Scientist: The target is a DUF3764 domain-containing protein from Chloroflexota.

Target sequence: MSAIMVVKNTLKDYATWRSVFDDNREMRMEYGIKEKGIYQTKEDPNEVIVVMHIDDVTRVQEFMKRIEDMGIMDEAGVIDVVRTPCIDVS

Starting minibinder: NSGGVKLSEEEKKKALGVFSFMFGDHKEVGKKFKKWSKKEKNAFIAEMKQTMPRLLADYFEPYQIDSVFDVIIEELESA

The two are predicted to dock like this:
């Protein structure tokens, strides 16, 4: 069963973040994590909301540790991140 | 009250994985949980039991659910 995680990123620079984000797509897919939408807020292009579809929630912690250990969040210029796990209630 | 239902080590890891998705790294949560009052612990346990079952159903059979919560709580208290 899949799940959704809504990720709000506060960024130094959208273009830098997007390049790093796209470069790491294959690694995310190894963990069953795929973006379903990428949205900038109307007021601030450096506030980005990503809707993540997750195939297996038990692997998410492992993925997050990996990107932290690799310095990917810093490389992408992520100032702050808020992750909201969502339960399918349909 | 698990009633003698045992989870394999692999099943315990999955239970903690689901927990960590919902609430954050169980080792870090456990450090905080150990320091909470009984009232705070019970409130958090109630929240787990209200919110986790729909997702747990992907990984466990209904008869296992009580044991899943027992494993999680034991892990949090022993952190």
């Amino acid at each position: 069963m899949s799940a959704i995680m809504v990720v709000k990123n506060t960024l130094k620079d959208y273009a830098t973040w997007r390049s790093v984000f796209d470069d790491n797509r294959e690694m995310r897919m190894e963990y069953g994590i795929k973006e379903k939408g990428i949205y900038q807020t109307k007021e601030d292009p450096n506030e980005v909301i990503v809707v993540m579809h997750i195939d297996d929630v038990t692997r998410v912690q492992e993925f997050m540790k990996r990107i932290e250990d690799m310095g990917i969040m810093d490389e992408a210029g992520v100032i702050d991140v808020v992750r909201t796990p969502c339960i399918d209630v349909s | 009250n698990s009633g003698g239902v045992k989870l394999s080590e692999e099943e315990k890891k999955k239970a903690l994985g689901v927990f960590s998705f919902m609430f954050g790294d169980h080792k870090e949560v456990g450090k905080k949980f150990k320091k909470w009052s009984k009232k705070e612990k019970n409130a958090f346990i109630a929240e787990m039991k209200q919110t986790m079952p729909r997702l747990l159903a992907d990984y466990f059979e209904p008869y296992q659910i009580d044991s899943v919560f027992d494993v999680i709580i034991e892990e949090l208290e022993s952190a």

None of these binders has been made or tested; all structures and binding effects are predictions.

How should G17L affect complex formation?

Colleague: Complex formation is predicted to be favoured. Gly17, in the binder's first helix, only grazes target Val57 and Thr58. Leucine packs against Thr58, probably supplying nonpolar surface that glycine lacks. Binder Ser20 and Met22 lose some packing, but this variant becomes the parent sequence.

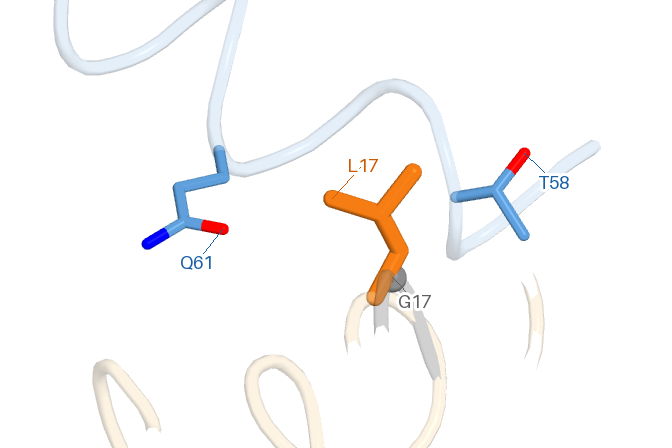
G17L near target Thr58 and Gln61, with the old side chain gray, the new one orange and target residues blue. Throughout, dashed lines are the polar contacts of just the one model drawn; a bond that most other predictions lack is treated as absent in the text.

Scientist: Is D25L+D58L likely to gain or lose affinity?

Colleague: Likely to lose it. In the binder's loop, Leu25 replaces a hydrogen bond to target Gln61 with packing alone. In its third helix, Leu58 rests against target Met1, as aspartate does. The lost bond may matter, but either swap could be responsible.

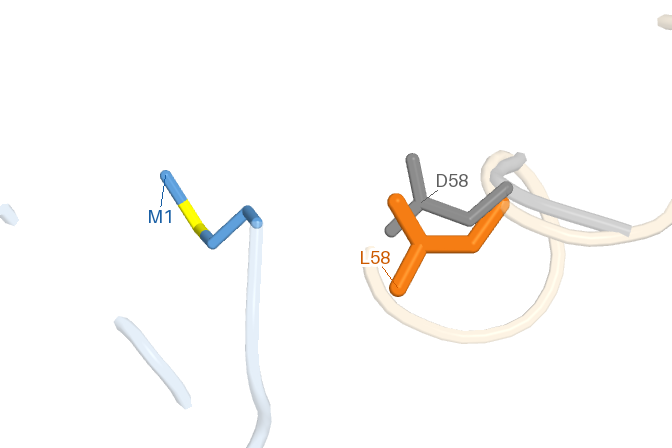
D58L beside target Met1.

Scientist: Can I order D58I without worrying about losing binding?

Colleague: No, predicted binding drops. Both side chains pack against target Met1, so the contacts don't explain it. An acidic group may suit the target's amino terminus better than a hydrocarbon does.

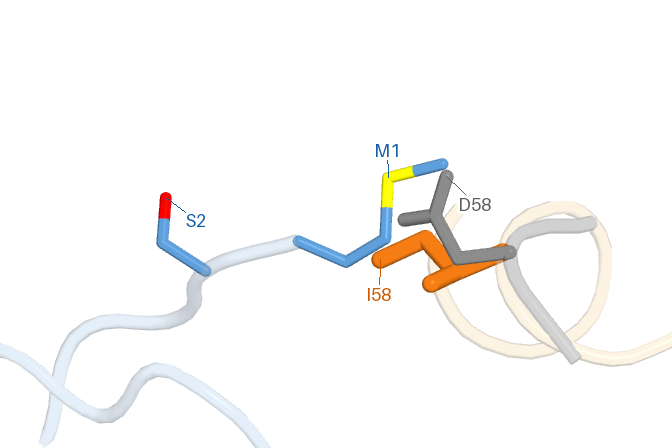
D58I beside target Met1 and Ser2.

Scientist: What's the binding verdict on V18F+F21Y?

Colleague: Unfavourable: much weaker predicted binding. In the binder's first helix, Phe18 extends beyond target Val57 to Met1 and Thr58. Tyr21 keeps phenylalanine's contacts and adds a hydrogen bond to the backbone of target Ile4. However, binder Tyr59 loses its hydrogen bonds to target Asp56 and Val57. Added bulk from either swap may be displacing it.

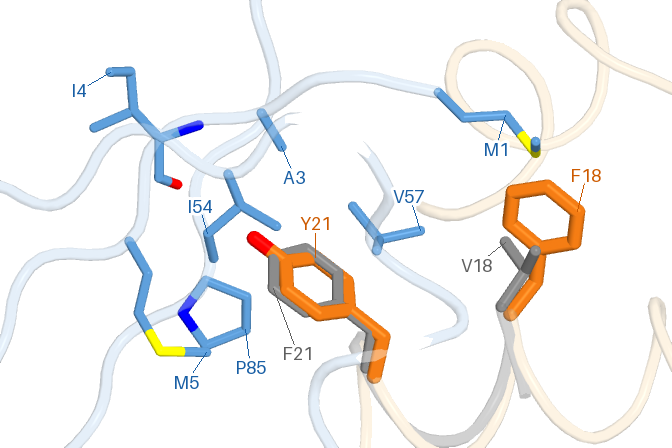
V18F+F21Y among target Met1, Ala3, Ile4, Met5, Ile54, Val57 and Pro85.

Scientist: What does D58E do to complex formation?

Colleague: It is predicted to leave it essentially unaffected. Glutamate retains the packing on target Met1 and hydrogen-bonds to the backbone of Met1 and Ser2, without evident benefit. Keeping the charge may be what counts. The parent sequence retains Asp58.

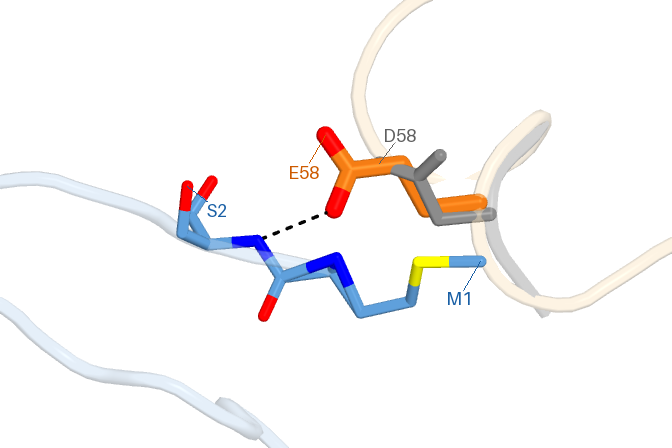
D58E beside target Met1 and Ser2.

Scientist: Would F21R+R54V gain or lose affinity?

Colleague: It likely loses a great deal, and the variant has no reliable bound arrangement. In the parent sequence, Phe21 sits in a hydrophobic patch formed by target Ala3, Met5, Ile54, Val57, Val60 and Pro85, an awkward place for a charge. Arg54, in the binder's third helix, makes a salt bridge with target Asp88 that valine cannot. Both swaps could hurt.

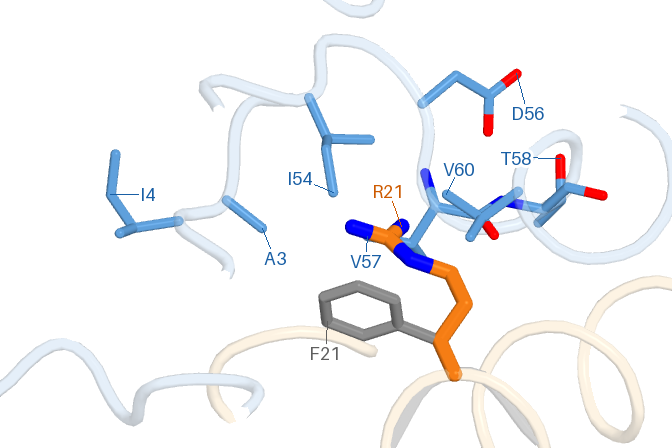
F21R, laid onto the parent sequence's pose, near target Ala3, Ile54, Val57 and Val60.

Scientist: Is L17F safe to order without losing binding?

Colleague: No, binding likely drops. The ring packs on target Thr58 just as leucine does, reaching no new partner. The contacts give no clear cause, though leucine's shape may fit better.

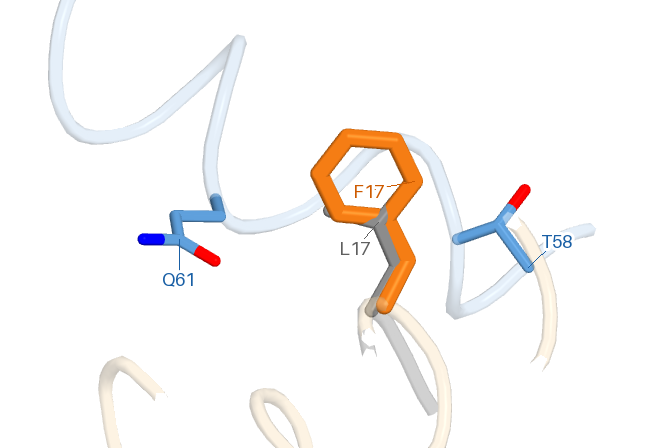
L17F near target Thr58 and Gln61.

Scientist: What's the verdict on F21L?

Colleague: Unfavourable: predicted binding is far weaker, with no convincing placement on the target. Leucine is still hydrophobic, so the patch probably needs the size and flat shape of binder Phe21 too.

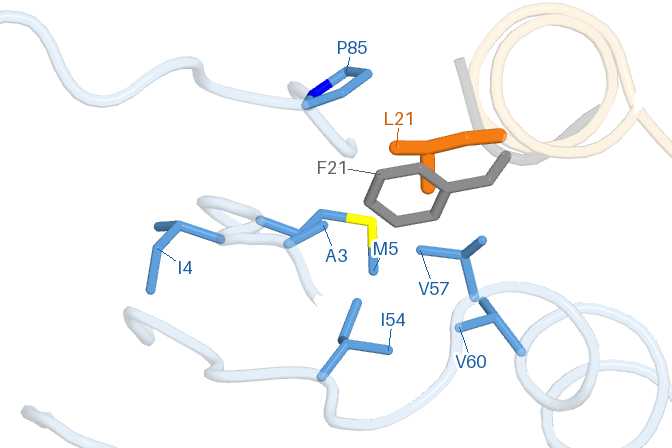
F21L among target Ala3, Met5, Ile54, Val57, Val60 and Pro85.

Scientist: How should S20N+R54K affect complex formation?

Colleague: It is predicted to be favoured. In the binder's first helix, Ser20 only brushes target Gln61, whereas the longer Asn20 packs against it and forms a hydrogen bond. Binder Lys54 preserves the salt bridge with target Asp88, while its backbone hydrogen-bond partner shifts from Asp88 to Ser90. The credit can't be divided, and both swaps join Leu17 in the parent sequence.

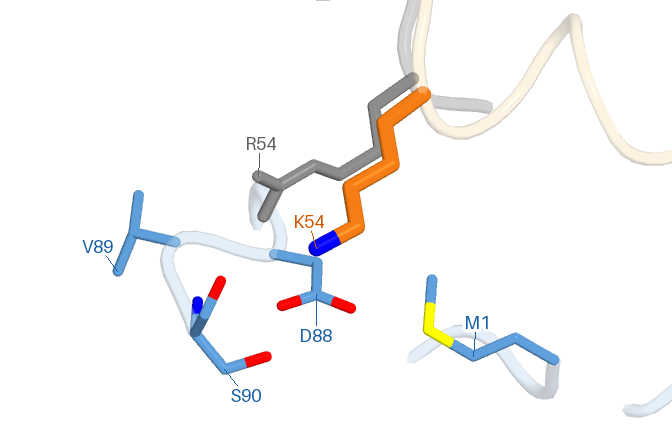
R54K near target Met1, Asp88, Val89 and Ser90.

Scientist: Is M22K+Y59N likely to gain or lose affinity?

Colleague: Likely to lose it, by a wide margin. Binder position 22, in the first helix, skims target Pro85 and Ile87 either way. Tyr59, in the third helix, hydrogen-bonds to target Asp56 and the Val57 backbone and packs on Val57 and Thr58; the shorter asparagine hardly reaches Thr58. Binder Lys54 also loses its salt bridge. Removing tyrosine looks costly, but Lys22 may contribute.

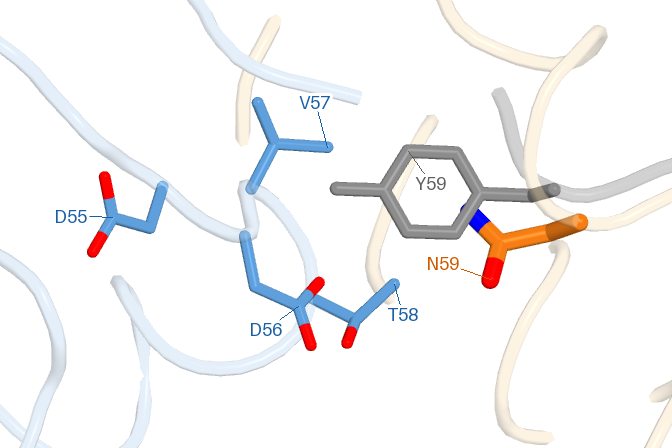
Y59N near target Asp55, Asp56, Val57 and Thr58.

Scientist: With Asn20 and Lys54 in place, can I order F21L without losing binding?

Colleague: No, predicted binding again falls sharply, and the docking is uncertain. Those polar contacts apparently cannot compensate for removing the binder's ring from the hydrophobic patch.

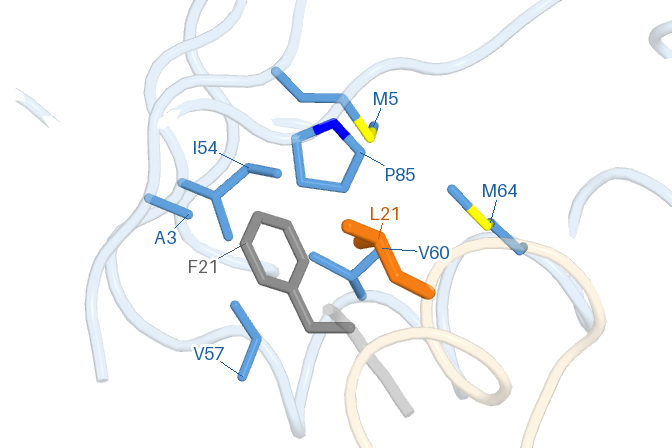
F21L among target Ala3, Met5, Ile54, Val57, Val60, Met64 and Pro85.

Scientist: And the verdict on F21Q?

Colleague: Unfavourable: far weaker predicted binding, with no dependable bound position. Glutamine gives up the ring and offers a polar amide to nonpolar target residues, probably a poor exchange.

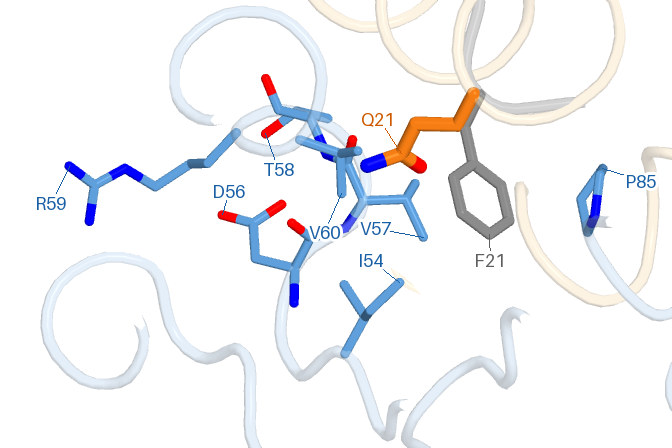
F21Q, laid onto the parent sequence's pose, near target Ile54, Val57, Val60 and Pro85.

Scientist: What does M22D do to complex formation?

Colleague: It is predicted to be strongly disfavoured. Binder Met22 only grazes target Pro85 and Ile87, and aspartate only Pro85. Yet other binder residues lose contacts: Val18 with target Val57, Phe21 with Met5, and Asp25 with Gln61. A charge beside the hydrophobic patch may unsettle how the helix sits.

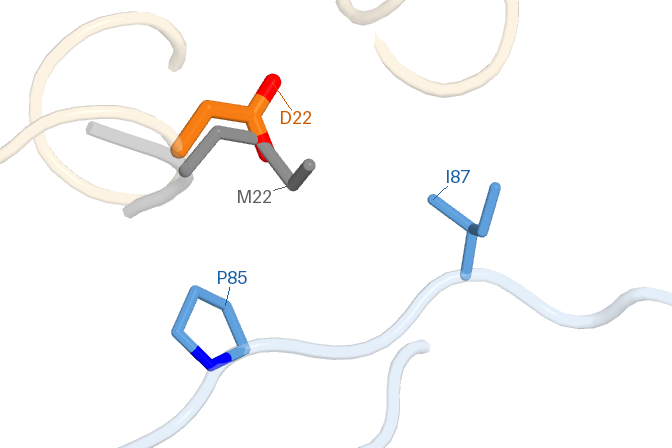
M22D near target Pro85 and Ile87.

Scientist: Would K54L gain or lose affinity?

Colleague: It likely loses affinity. Leucine gives up the salt bridge with target Asp88 and the hydrogen bond to Ser90, and makes only glancing contact. That suggests this binder position benefits from a long, positive side chain.

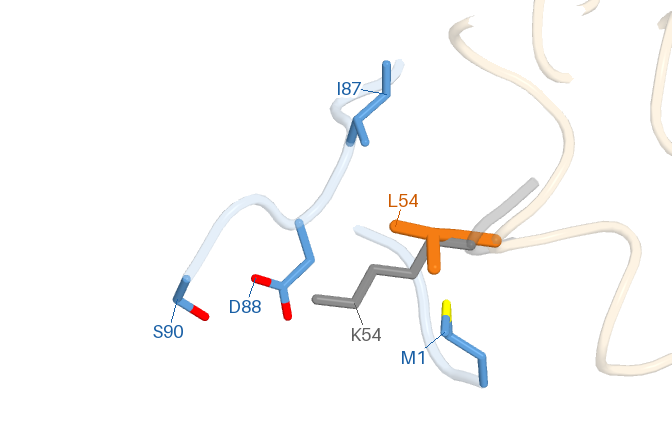
K54L near target Met1, Ile87, Asp88 and Ser90.

Scientist: Can I order K14R without losing binding?

Colleague: Yes, predicted binding holds steady. Lys14, in the binder's first helix, packs on target Thr58. Arginine keeps the charge and touches more lightly, so close packing here seems dispensable. Lys14 stays.

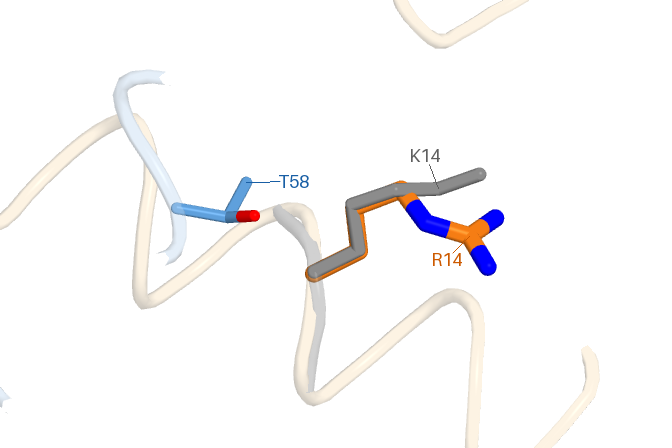
K14R near target Thr58.

Scientist: What's the verdict on K38E+Y63E?

Colleague: Indifferent: no real change is predicted. These positions, in the binder's third and fourth helices, make no lasting target contact before or after, which probably explains it. Neither swap is kept.

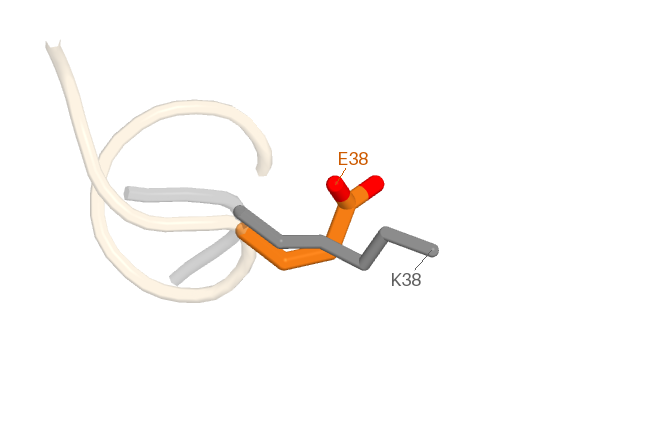
K38E, with no target residue close enough to be drawn.

Scientist: Which design comes out best?

Colleague: The one carrying G17L+S20N+R54K. It is predicted to bind far better than the starting design, with a confidently modelled interface.

Final sequence: NSGGVKLSEEEKKKALLVFNFMFGDHKEVGKKFKKWSKKEKNAFIAEMKQTMPKLLADYFEPYQIDSVFDVIIEELESA

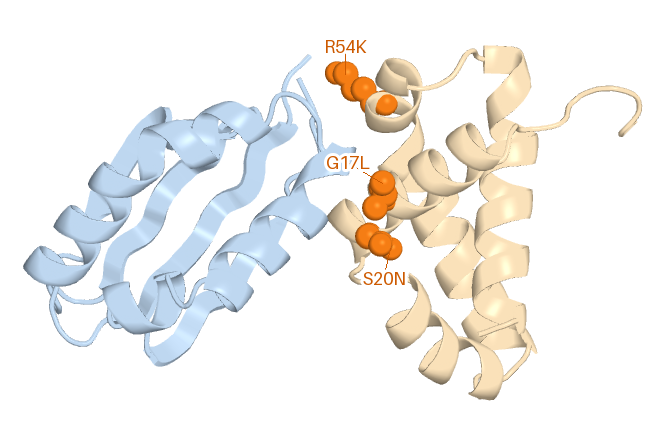
The final complex, with the target pale blue, the binder pale orange and the side chains changed from the start as orange spheres.

Scientist: So what does this target want from a binder?

Colleague: The predictions favour phenylalanine at binder position 21, covering the hydrophobic patch around target Met5, Ile54 and Val57. They favour leucine at 17 against target Thr58, and a positive side chain at 54 for target Asp88. The best design also has Asn20 and Asp25 hydrogen-bonding to target Gln61, and Tyr59 engaging target Asp56, Val57 and Thr58, although none of these is changed alone. Binder position 58 accepts aspartate or glutamate.

On the binder, the predictions argue against leucine or glutamine at 21, phenylalanine at 17, aspartate in place of Met22, and hydrophobic replacements at 54 or 58.